# Substitutions at the interface of a nanobody with SepF

The target is the cell division protein SepF from the archaeon Thermogymnomonas acidicola. The site combines a helical face, neighbouring strands and nearby loops, with charged side chains surrounding hydrophobic ones.

Target sequence: MPLFRRRGQEESQREPRRFIDLNDVKVEDEEERPVSYVRVAEVRRTDDLGRVRDLVHSGNIVIVDCTLVSSDEVVLKRIMDEMRIISRDANGDVAGLSKSLFVLTPQGIKIDRNKIRSQV

Starting nanobody (VHH): QVQLVESGGGLVQAGGSLRLSCAASGSTSSIFWMGWYRQAPGKQRDFLAVISDDGGAGYADSVKGRFTISRDNAKNTAYLQMNSLKVEDTAVYYCAAYNFLYISEDYWGQGTQVTVSS

Predicted complex (target, then binder):
Amino acid sequence: MPLFRRRGQEESQREPRRFIDLNDVKVEDEEERPVSYVRVAEVRRTDDLGRVRDLVHSGNIVIVDCTLVSSDEVVLKRIMDEMRIISRDANGDVAGLSKSLFVLTPQGIKIDRNKIRSQV
Amino acid sequence: QVQLVESGGGLVQAGGSLRLSCAASGSTSSIFWMGWYRQAPGKQRDFLAVISDDGGAGYADSVKGRFTISRDNAKNTAYLQMNSLKVEDTAVYYCAAYNFLYISEDYWGQGTQVTVSS
């Protein structure tokens, strides 16, 4: 007798996927649509960038918001220097949008520096 | 492409003053920070001062109160006024510039020697 109350269904994908039954064959064929995110990180010191580094290496875009330290030029410079290291190590890209907003991109995503300007 | 040219280095006696200049040319319209660093023989390059395009400035603790960074955006030039110089300030002084859009690349001058004699 089966030990589980219920088997998952294997019919051609008419049903939602189930993750509970060990007897269900769940072919996650796709990761062809892995979810990458754009994330926003509030950063006030270089130690805050550890999580940013992990996100960028996992294929996410991270917007770094340094607004809380925007008047401290030394801290901003240190944060920028660390973001350059993160970008280089991830084979991604990095650019400043303003004094206190930056974008880091993962491998495979480049920042186009030709600004799309407002038309009059 | 940004080119940086430092000037104003030389020999000075302890207690004296020097003013360094760093002129930027080329694609300068997006330079955000300009800064000064120095490197003594056998040591790592040390940060000294940074200034943003709106005039906000920051200093390393080792030079605070003795050095002043300033900038003339019309000339794309940063200055480092160095007062009360000590023998320990002897180094090659480097200018650096940072662009918003090319933050992954920084620009450096060739350096200018400052020698402080006792």
């Amino acid at each position: 007798m089966p030990l589980f109350r219920r088997r998952g269904q294997e019919e051609s994908q008419r049903e939602p996927r189930r993750f509970i039954d060990l007897n269900d064959v769940k072919v996650e064929d796709e990761e062809e649509r892995p979810v990458s995110y754009v994330r926003v990180a509030e950063v006030r010191r270089t130690d805050d960038l550890g999580r940013v580094r992990d996100l960028v290496h996992s294929g996410n875009i991270v917007i770094v918001d340094c607004t809380l330290v925007s008047s401290d030029e030394v801290v901003l410079k240190r944060i920028m220097d660390e973001m350059r290291i993160i970008s280089r190590d991830a084979n991604g890209d990095v650019a400043g949008l303003s004094k206190s907003l930056f974008v880091l991109t993962p491998q495979g995503i480049k920042i186009d520096r030709n600004k799309i300007r407002s038309q009059v | 492409q940004v080119q940086l040219v430092e000037s104003g280095g030389g020999l000075v006696q302890a207690g004296g003053s020097l003013r360094l200049s760093c002129a930027a040319s080329g694609s300068t319209s997006s330079i955000f920070w300009m800064g000064w660093y120095r490197q003594a023989p056998g040591k790592q390059r040390d940060f000294l001062a940074v200034i943003s395009d709106d005039g906000g400035a920051g200093y390393a603790d080792s030079v605070k109160g003795r050095f002043t960074i300033s900038r003339d955006n019309a000339k794309n030039t940063a200055y480092l006024q160095m007062n009360s110089l000590k023998v320990e300030d002897t180094a090659v002084y480097y200018c650096a510039a940072y662009n918003f859009l090319y933050i992954s690349e920084d620009y450096w001058g060739q350096g200018t020697q400052v020698t402080v004699s006792s």

Residues are numbered sequentially along each chain, not by an antibody scheme. Every structure here is a computed model, and every outcome a prediction rather than a measurement. Each variant is compared with the baseline, the best design so far, and substitutions always refer to the binder.

## A57G, G58T and L101D

In CDR2, Ala57 and Gly58 graze target Glu73, with Gly58 also near Val74. In CDR3, Leu101 rests against target Arg113 and hydrogen-bonds to it through the backbone. Changing all three ranks lower. The model finds no reliable pose, so the loss cannot be traced to any one substitution.

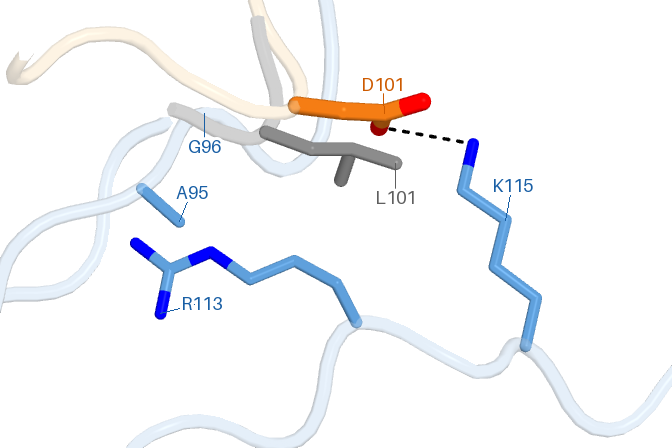
L101D, with the old side chain gray, the new one orange, and target Ala95, Gly96, Arg113 and Lys115 blue. Here and below, any dashes link polar atoms that lie close in one sampled model; the text follows the consensus of the predictions, so the two can differ.

## A57Y

Ala57, at the fringe of target Glu73, now changes alone. The variant ranks about the same and is not kept. Tyrosine hardly reaches Glu73 either, and despite small shifts in CDR3 contacts, the ring seems to add nothing useful.

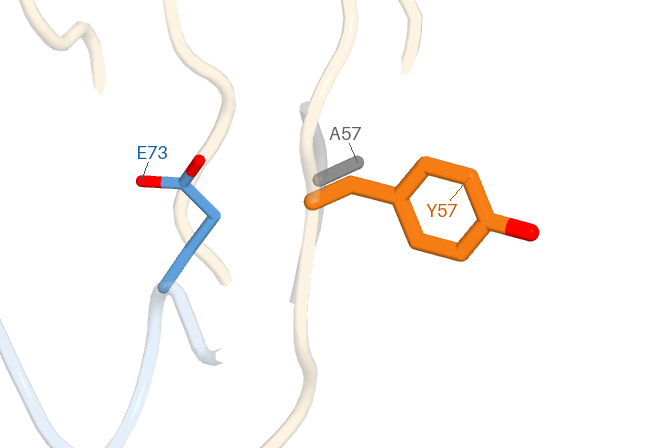
A57Y beside target Glu73.

## I103L

Ile103 in CDR3 sits against target Met80, Val94, Ala95 and Phe102, its backbone hydrogen-bonded to Arg84. Leucine is predicted to boost binding and enters the baseline. It keeps the same partners, so the contacts alone do not explain the gain. Moving the branch away from the backbone may fit this hydrophobic patch better.

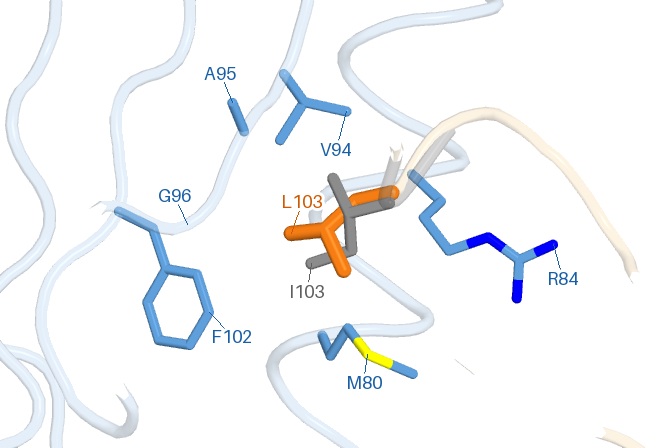
I103L among target Met80, Arg84, Val94, Ala95 and Phe102.

## F100L

Binder Phe100 lies over target Gly96 and Ser98 and makes a main-chain hydrogen bond with Gly96. The leucine variant ranks higher and is carried forward. Both the packing and the bond persist, suggesting that a smaller, flexible hydrophobe sits more comfortably against this strand.

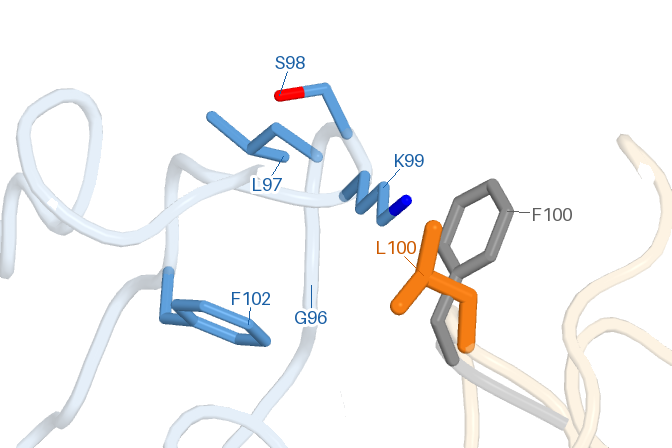
F100L with target Gly96, Leu97, Ser98 and Lys99.

## Y102W

Tyr102 in CDR3 leans on target Arg113. Tryptophan leaves predicted binding essentially unchanged, so tyrosine stays. The indole meets the same arginine, and either ring can plausibly offer a flat face to its guanidinium group.

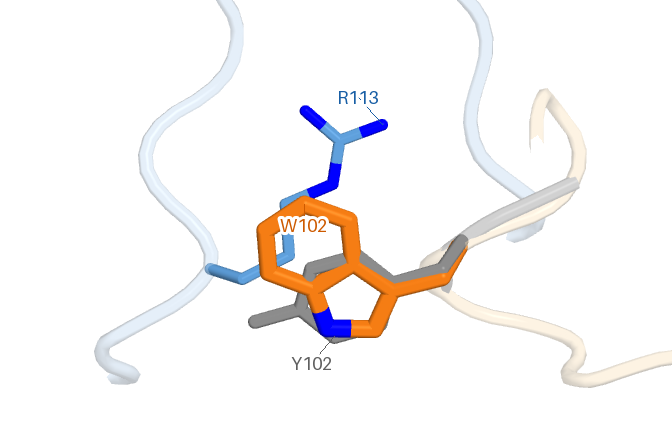
Y102W next to target Arg113.

## L100W

Leu100, lying against target Gly96 and Ser98, becomes tryptophan. By the model, this variant is far less likely to bind. The main-chain bond survives, but packing shifts from Gly96 toward target Lys99. The indole is probably too bulky to settle where leucine does.

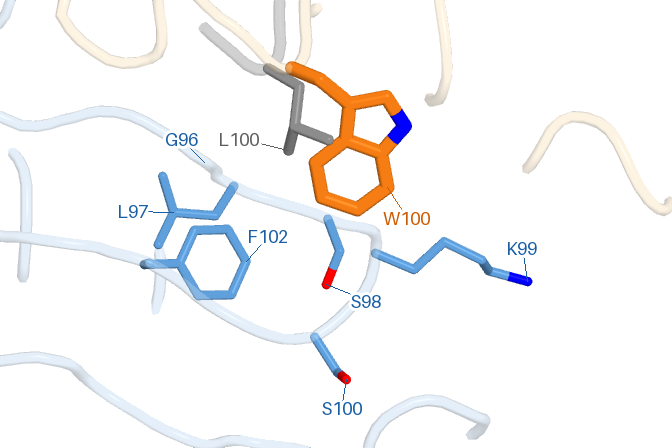
L100W alongside target Gly96, Ser98, Lys99 and Phe102.

## F32A, S104D and E105K

Phe32 in CDR1 contacts target Lys99. In CDR3, Ser104 and Glu105 only brush target Arg84, with Ser104 also near Val94. Together the substitutions are predicted to stabilize the complex, and all three are kept.

Asp104 forms a salt bridge with target Arg113, although it also approaches the like charge of Asp93. Ala32 still touches Lys99, and Lys105 remains peripheral. Elsewhere, binder Asp53 gains a salt bridge to target Lys99, while binder Trp33 and Phe47 gain packing against Lys99 and Lys77, respectively. Better charge pairing is a plausible cause, but no single substitution can take the credit.

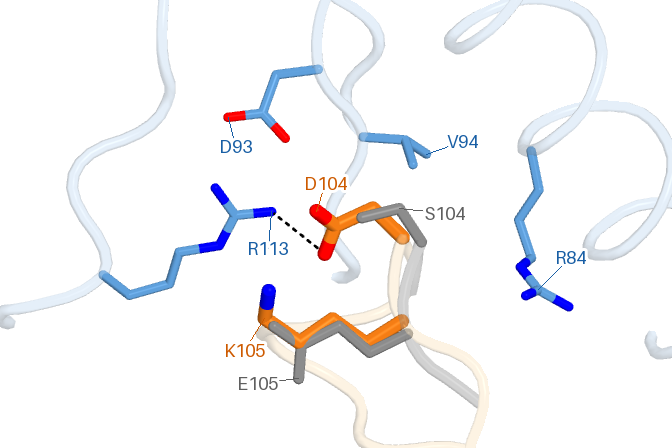
S104D and E105K with target Arg84, Asp93, Val94 and Arg113.

## A57K

Lysine replaces Ala57, putting a positive charge at a position that skims target Glu73. The variant is predicted to bind more weakly. No salt bridge forms, and binder Ala32 loses contact with target Lys99. Since tyrosine is tolerated here, the unpaired charge is a likelier problem than size.

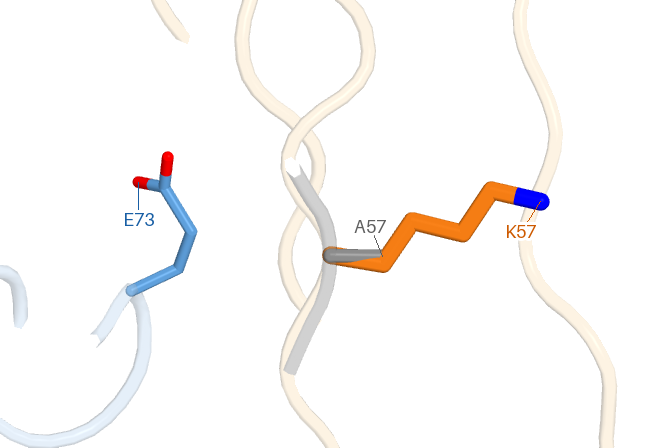
A57K near target Glu73.

## D106Q

Asp106 in CDR3 forms a salt bridge with target Arg84. With glutamine the ranking hardly moves, and the baseline stands. The amide hydrogen-bonds to Arg84 and lies against it, apparently making up for the lost ion pair.

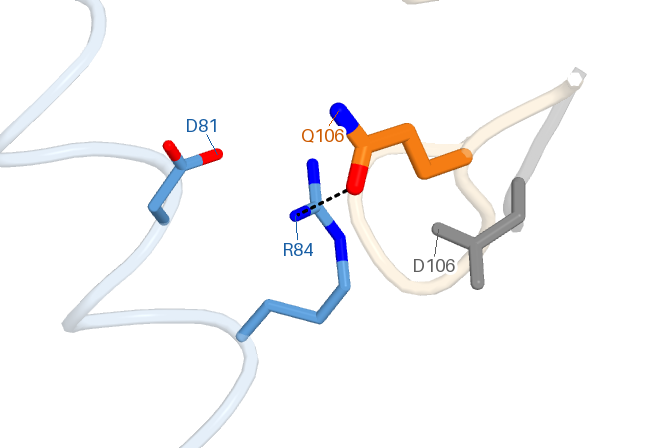
D106Q with target Asp81 and Arg84.

## Y102I

Binder Tyr102, whose partner is target Arg113, becomes a branched aliphatic residue. This is predicted to diminish binding sharply. Isoleucine scarcely reaches the arginine, and binder Ala32 again parts from target Lys99. Given that tryptophan is tolerated, the position seems to need an aromatic face rather than mere hydrophobicity.

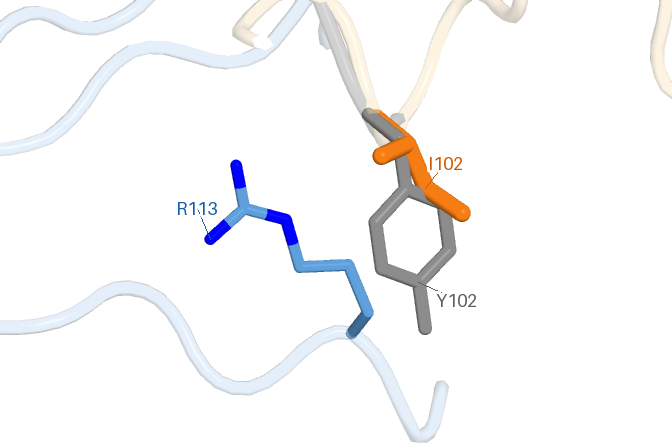
Y102I beside target Arg113.

## N99D

Asn99 in CDR3 has no persistent contact with the target. The aspartate variant ranks higher and becomes the baseline. Asp99 makes no steady contact either, but its neighbours gain some: binder Tyr98 meets target Asp81, the Asp104 backbone hydrogen-bonds to target Arg88, and Asp106 settles against target Arg84. The effect is presumably indirect, through loop shape or a more negative charge near a basic surface.

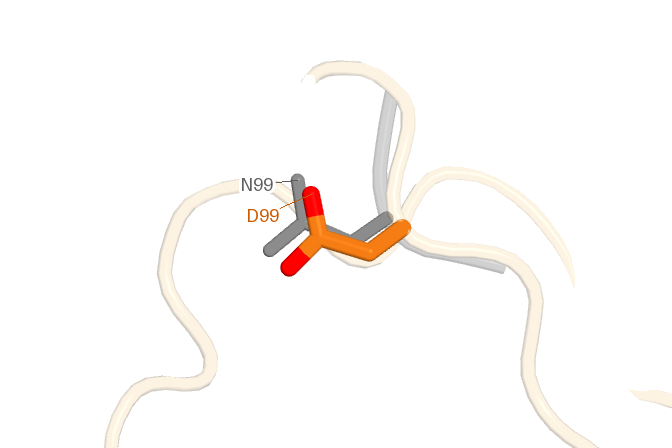
N99D, with no target residue close enough to be drawn.

## L100F, D104G and D106Q

Leu100 covers target Gly96 and Ser98, Asp104 pairs with target Arg113 and bonds to Arg88, and Asp106 now bridges target Arg84 and Arg88. Replacing all three is predicted to destabilize the complex greatly.

Phe100 keeps the bond to Gly96, but the salt bridges of both aspartates disappear, as do the backbone bonds from binder positions 103 to 105. D106Q alone is neutral on an earlier baseline, and phenylalanine is already disfavoured against leucine. Glycine may add to the cost by removing a charge and loosening the loop, though its share is not isolated.

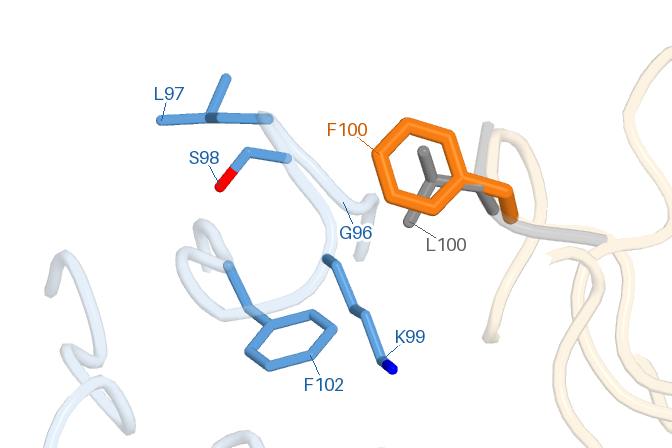
L100F against target Gly96, Leu97, Ser98 and Lys99.

## D106M

Methionine replaces Asp106, the salt-bridge partner of target Arg84 and Arg88. The variant ranks level with the baseline and is not adopted. Met106 still lies along Arg84, while binder Tyr37 and Tyr98 lose some contacts. Packing on the arginine's aliphatic stem may offset the missing charge.

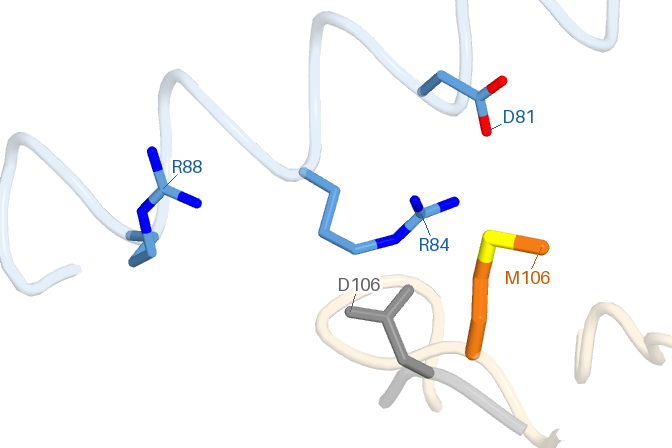
D106M with target Asp81, Arg84 and Arg88.

## L100Y

Tyrosine takes the place of Leu100 over target Gly96 and Ser98. The model makes this variant less likely to bind. The ring also reaches target Leu97 and Lys99, but losses elsewhere include binder Trp33 on target Phe102 and binder Leu103 on target Ala95. A ring here seems to win contacts at its neighbours' expense.

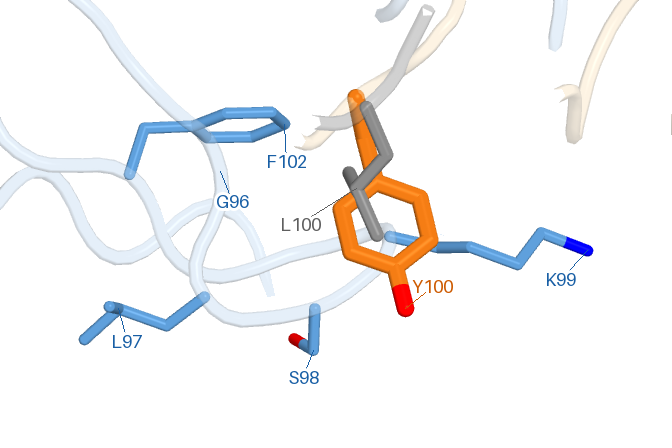
L100Y with target Gly96, Leu97, Ser98, Lys99 and Phe102.

## D106I

Asp106, paired with target Arg84 and Arg88, now becomes isoleucine. Predicted binding is about the same, and aspartate remains. Ile106 keeps the packing on Arg84, although binder Tyr98 loses contacts with target Met80 and Asp81. Again the salt bridges look dispensable.

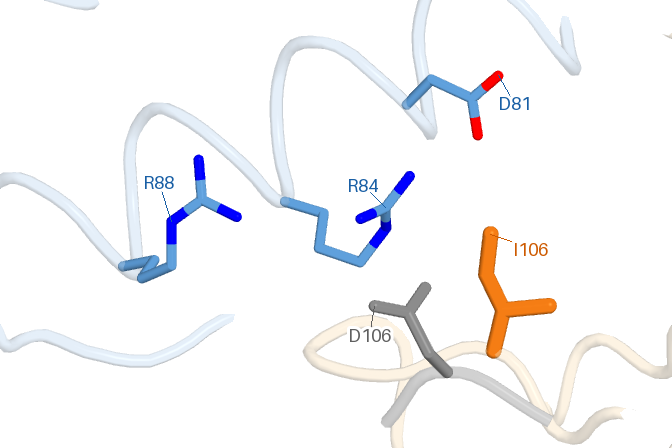
D106I near target Asp81, Arg84 and Arg88.

## D54G

Asp54 in CDR2 pairs with target Lys99 but also sits near the negative charge of target Glu73. Glycine makes no appreciable difference to the ranking and is not kept. It has only marginal contact with Lys99, so removing an attraction and a repulsion together may roughly cancel.

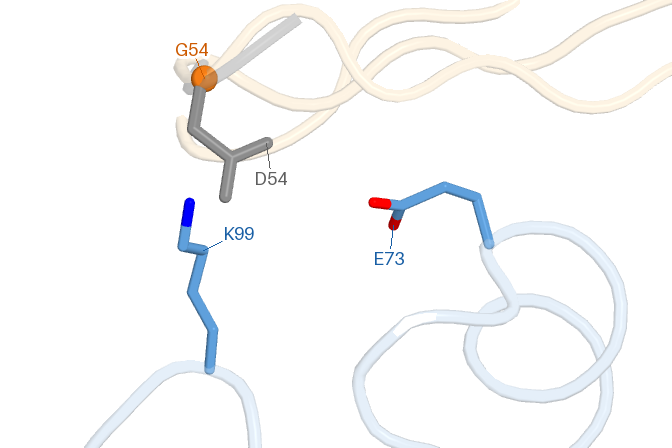
D54G with target Glu73 and Lys99.

## L100S

A small polar residue replaces Leu100 against target Gly96 and Ser98. The variant ranks far lower. Serine preserves the main-chain bond but loses the packing, while binder Asp53 lets go of target Lys99 and binder Tyr98 loses its hydrogen bond to target Asp81. The backbone bond apparently needs a hydrophobic side chain beside it.

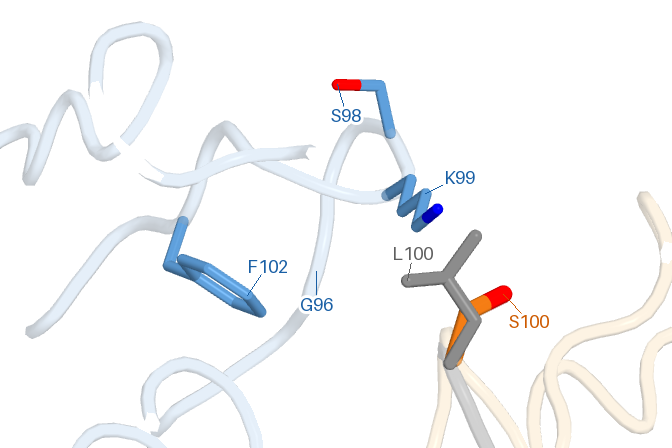
L100S beside target Gly96, Ser98, Lys99 and Phe102.

## The final design: F32A, N99D, F100L, I103L, S104D and E105K

The best design carries these six substitutions and ranks far higher than the starting nanobody, with a confidently modelled interface.

Final sequence: QVQLVESGGGLVQAGGSLRLSCAASGSTSSIAWMGWYRQAPGKQRDFLAVISDDGGAGYADSVKGRFTISRDNAKNTAYLQMNSLKVEDTAVYYCAAYDLLYLDKDYWGQGTQVTVSS

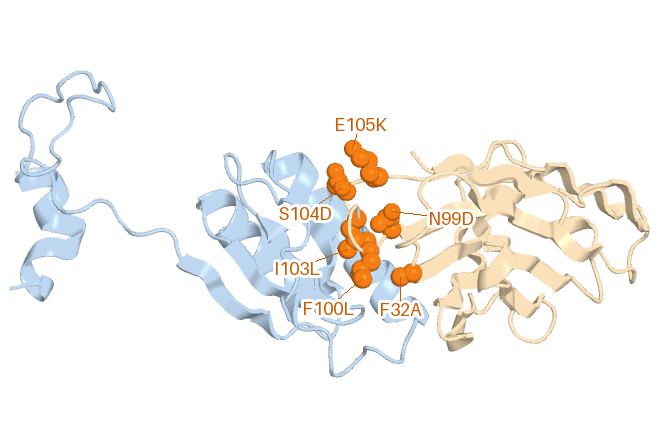
The whole final complex, with SepF pale blue, the nanobody pale orange, and side chains that differ from the start as orange spheres.

## What SepF wants from a binder

The predictions favor a CDR3 that fits closely against the target strands. At binder position 100, whose backbone bonds to target Gly96, leucine outranks all three aromatics and serine. Leucine also beats isoleucine at 103, against target Val94, Ala95 and Phe102. Position 102 is best kept aromatic for target Arg113. Binder Trp33, Tyr37, Phe47, Val50 and Tyr98 cover the helical face, although no variant tests them.

Near the target's arginines, the predictions favor aspartate at binder position 99 and possibly at 104, which, like Ala32 and Lys105, is only tested in combination. A modelled salt bridge is not always needed: 106 accepts glutamine, methionine or isoleucine, each still touching target Arg84, and 54 accepts glycine. The changes to avoid are a ring or a small polar residue at 100, isoleucine at 102, lysine at 57, and the two triple substitutions that include L101D or D104G.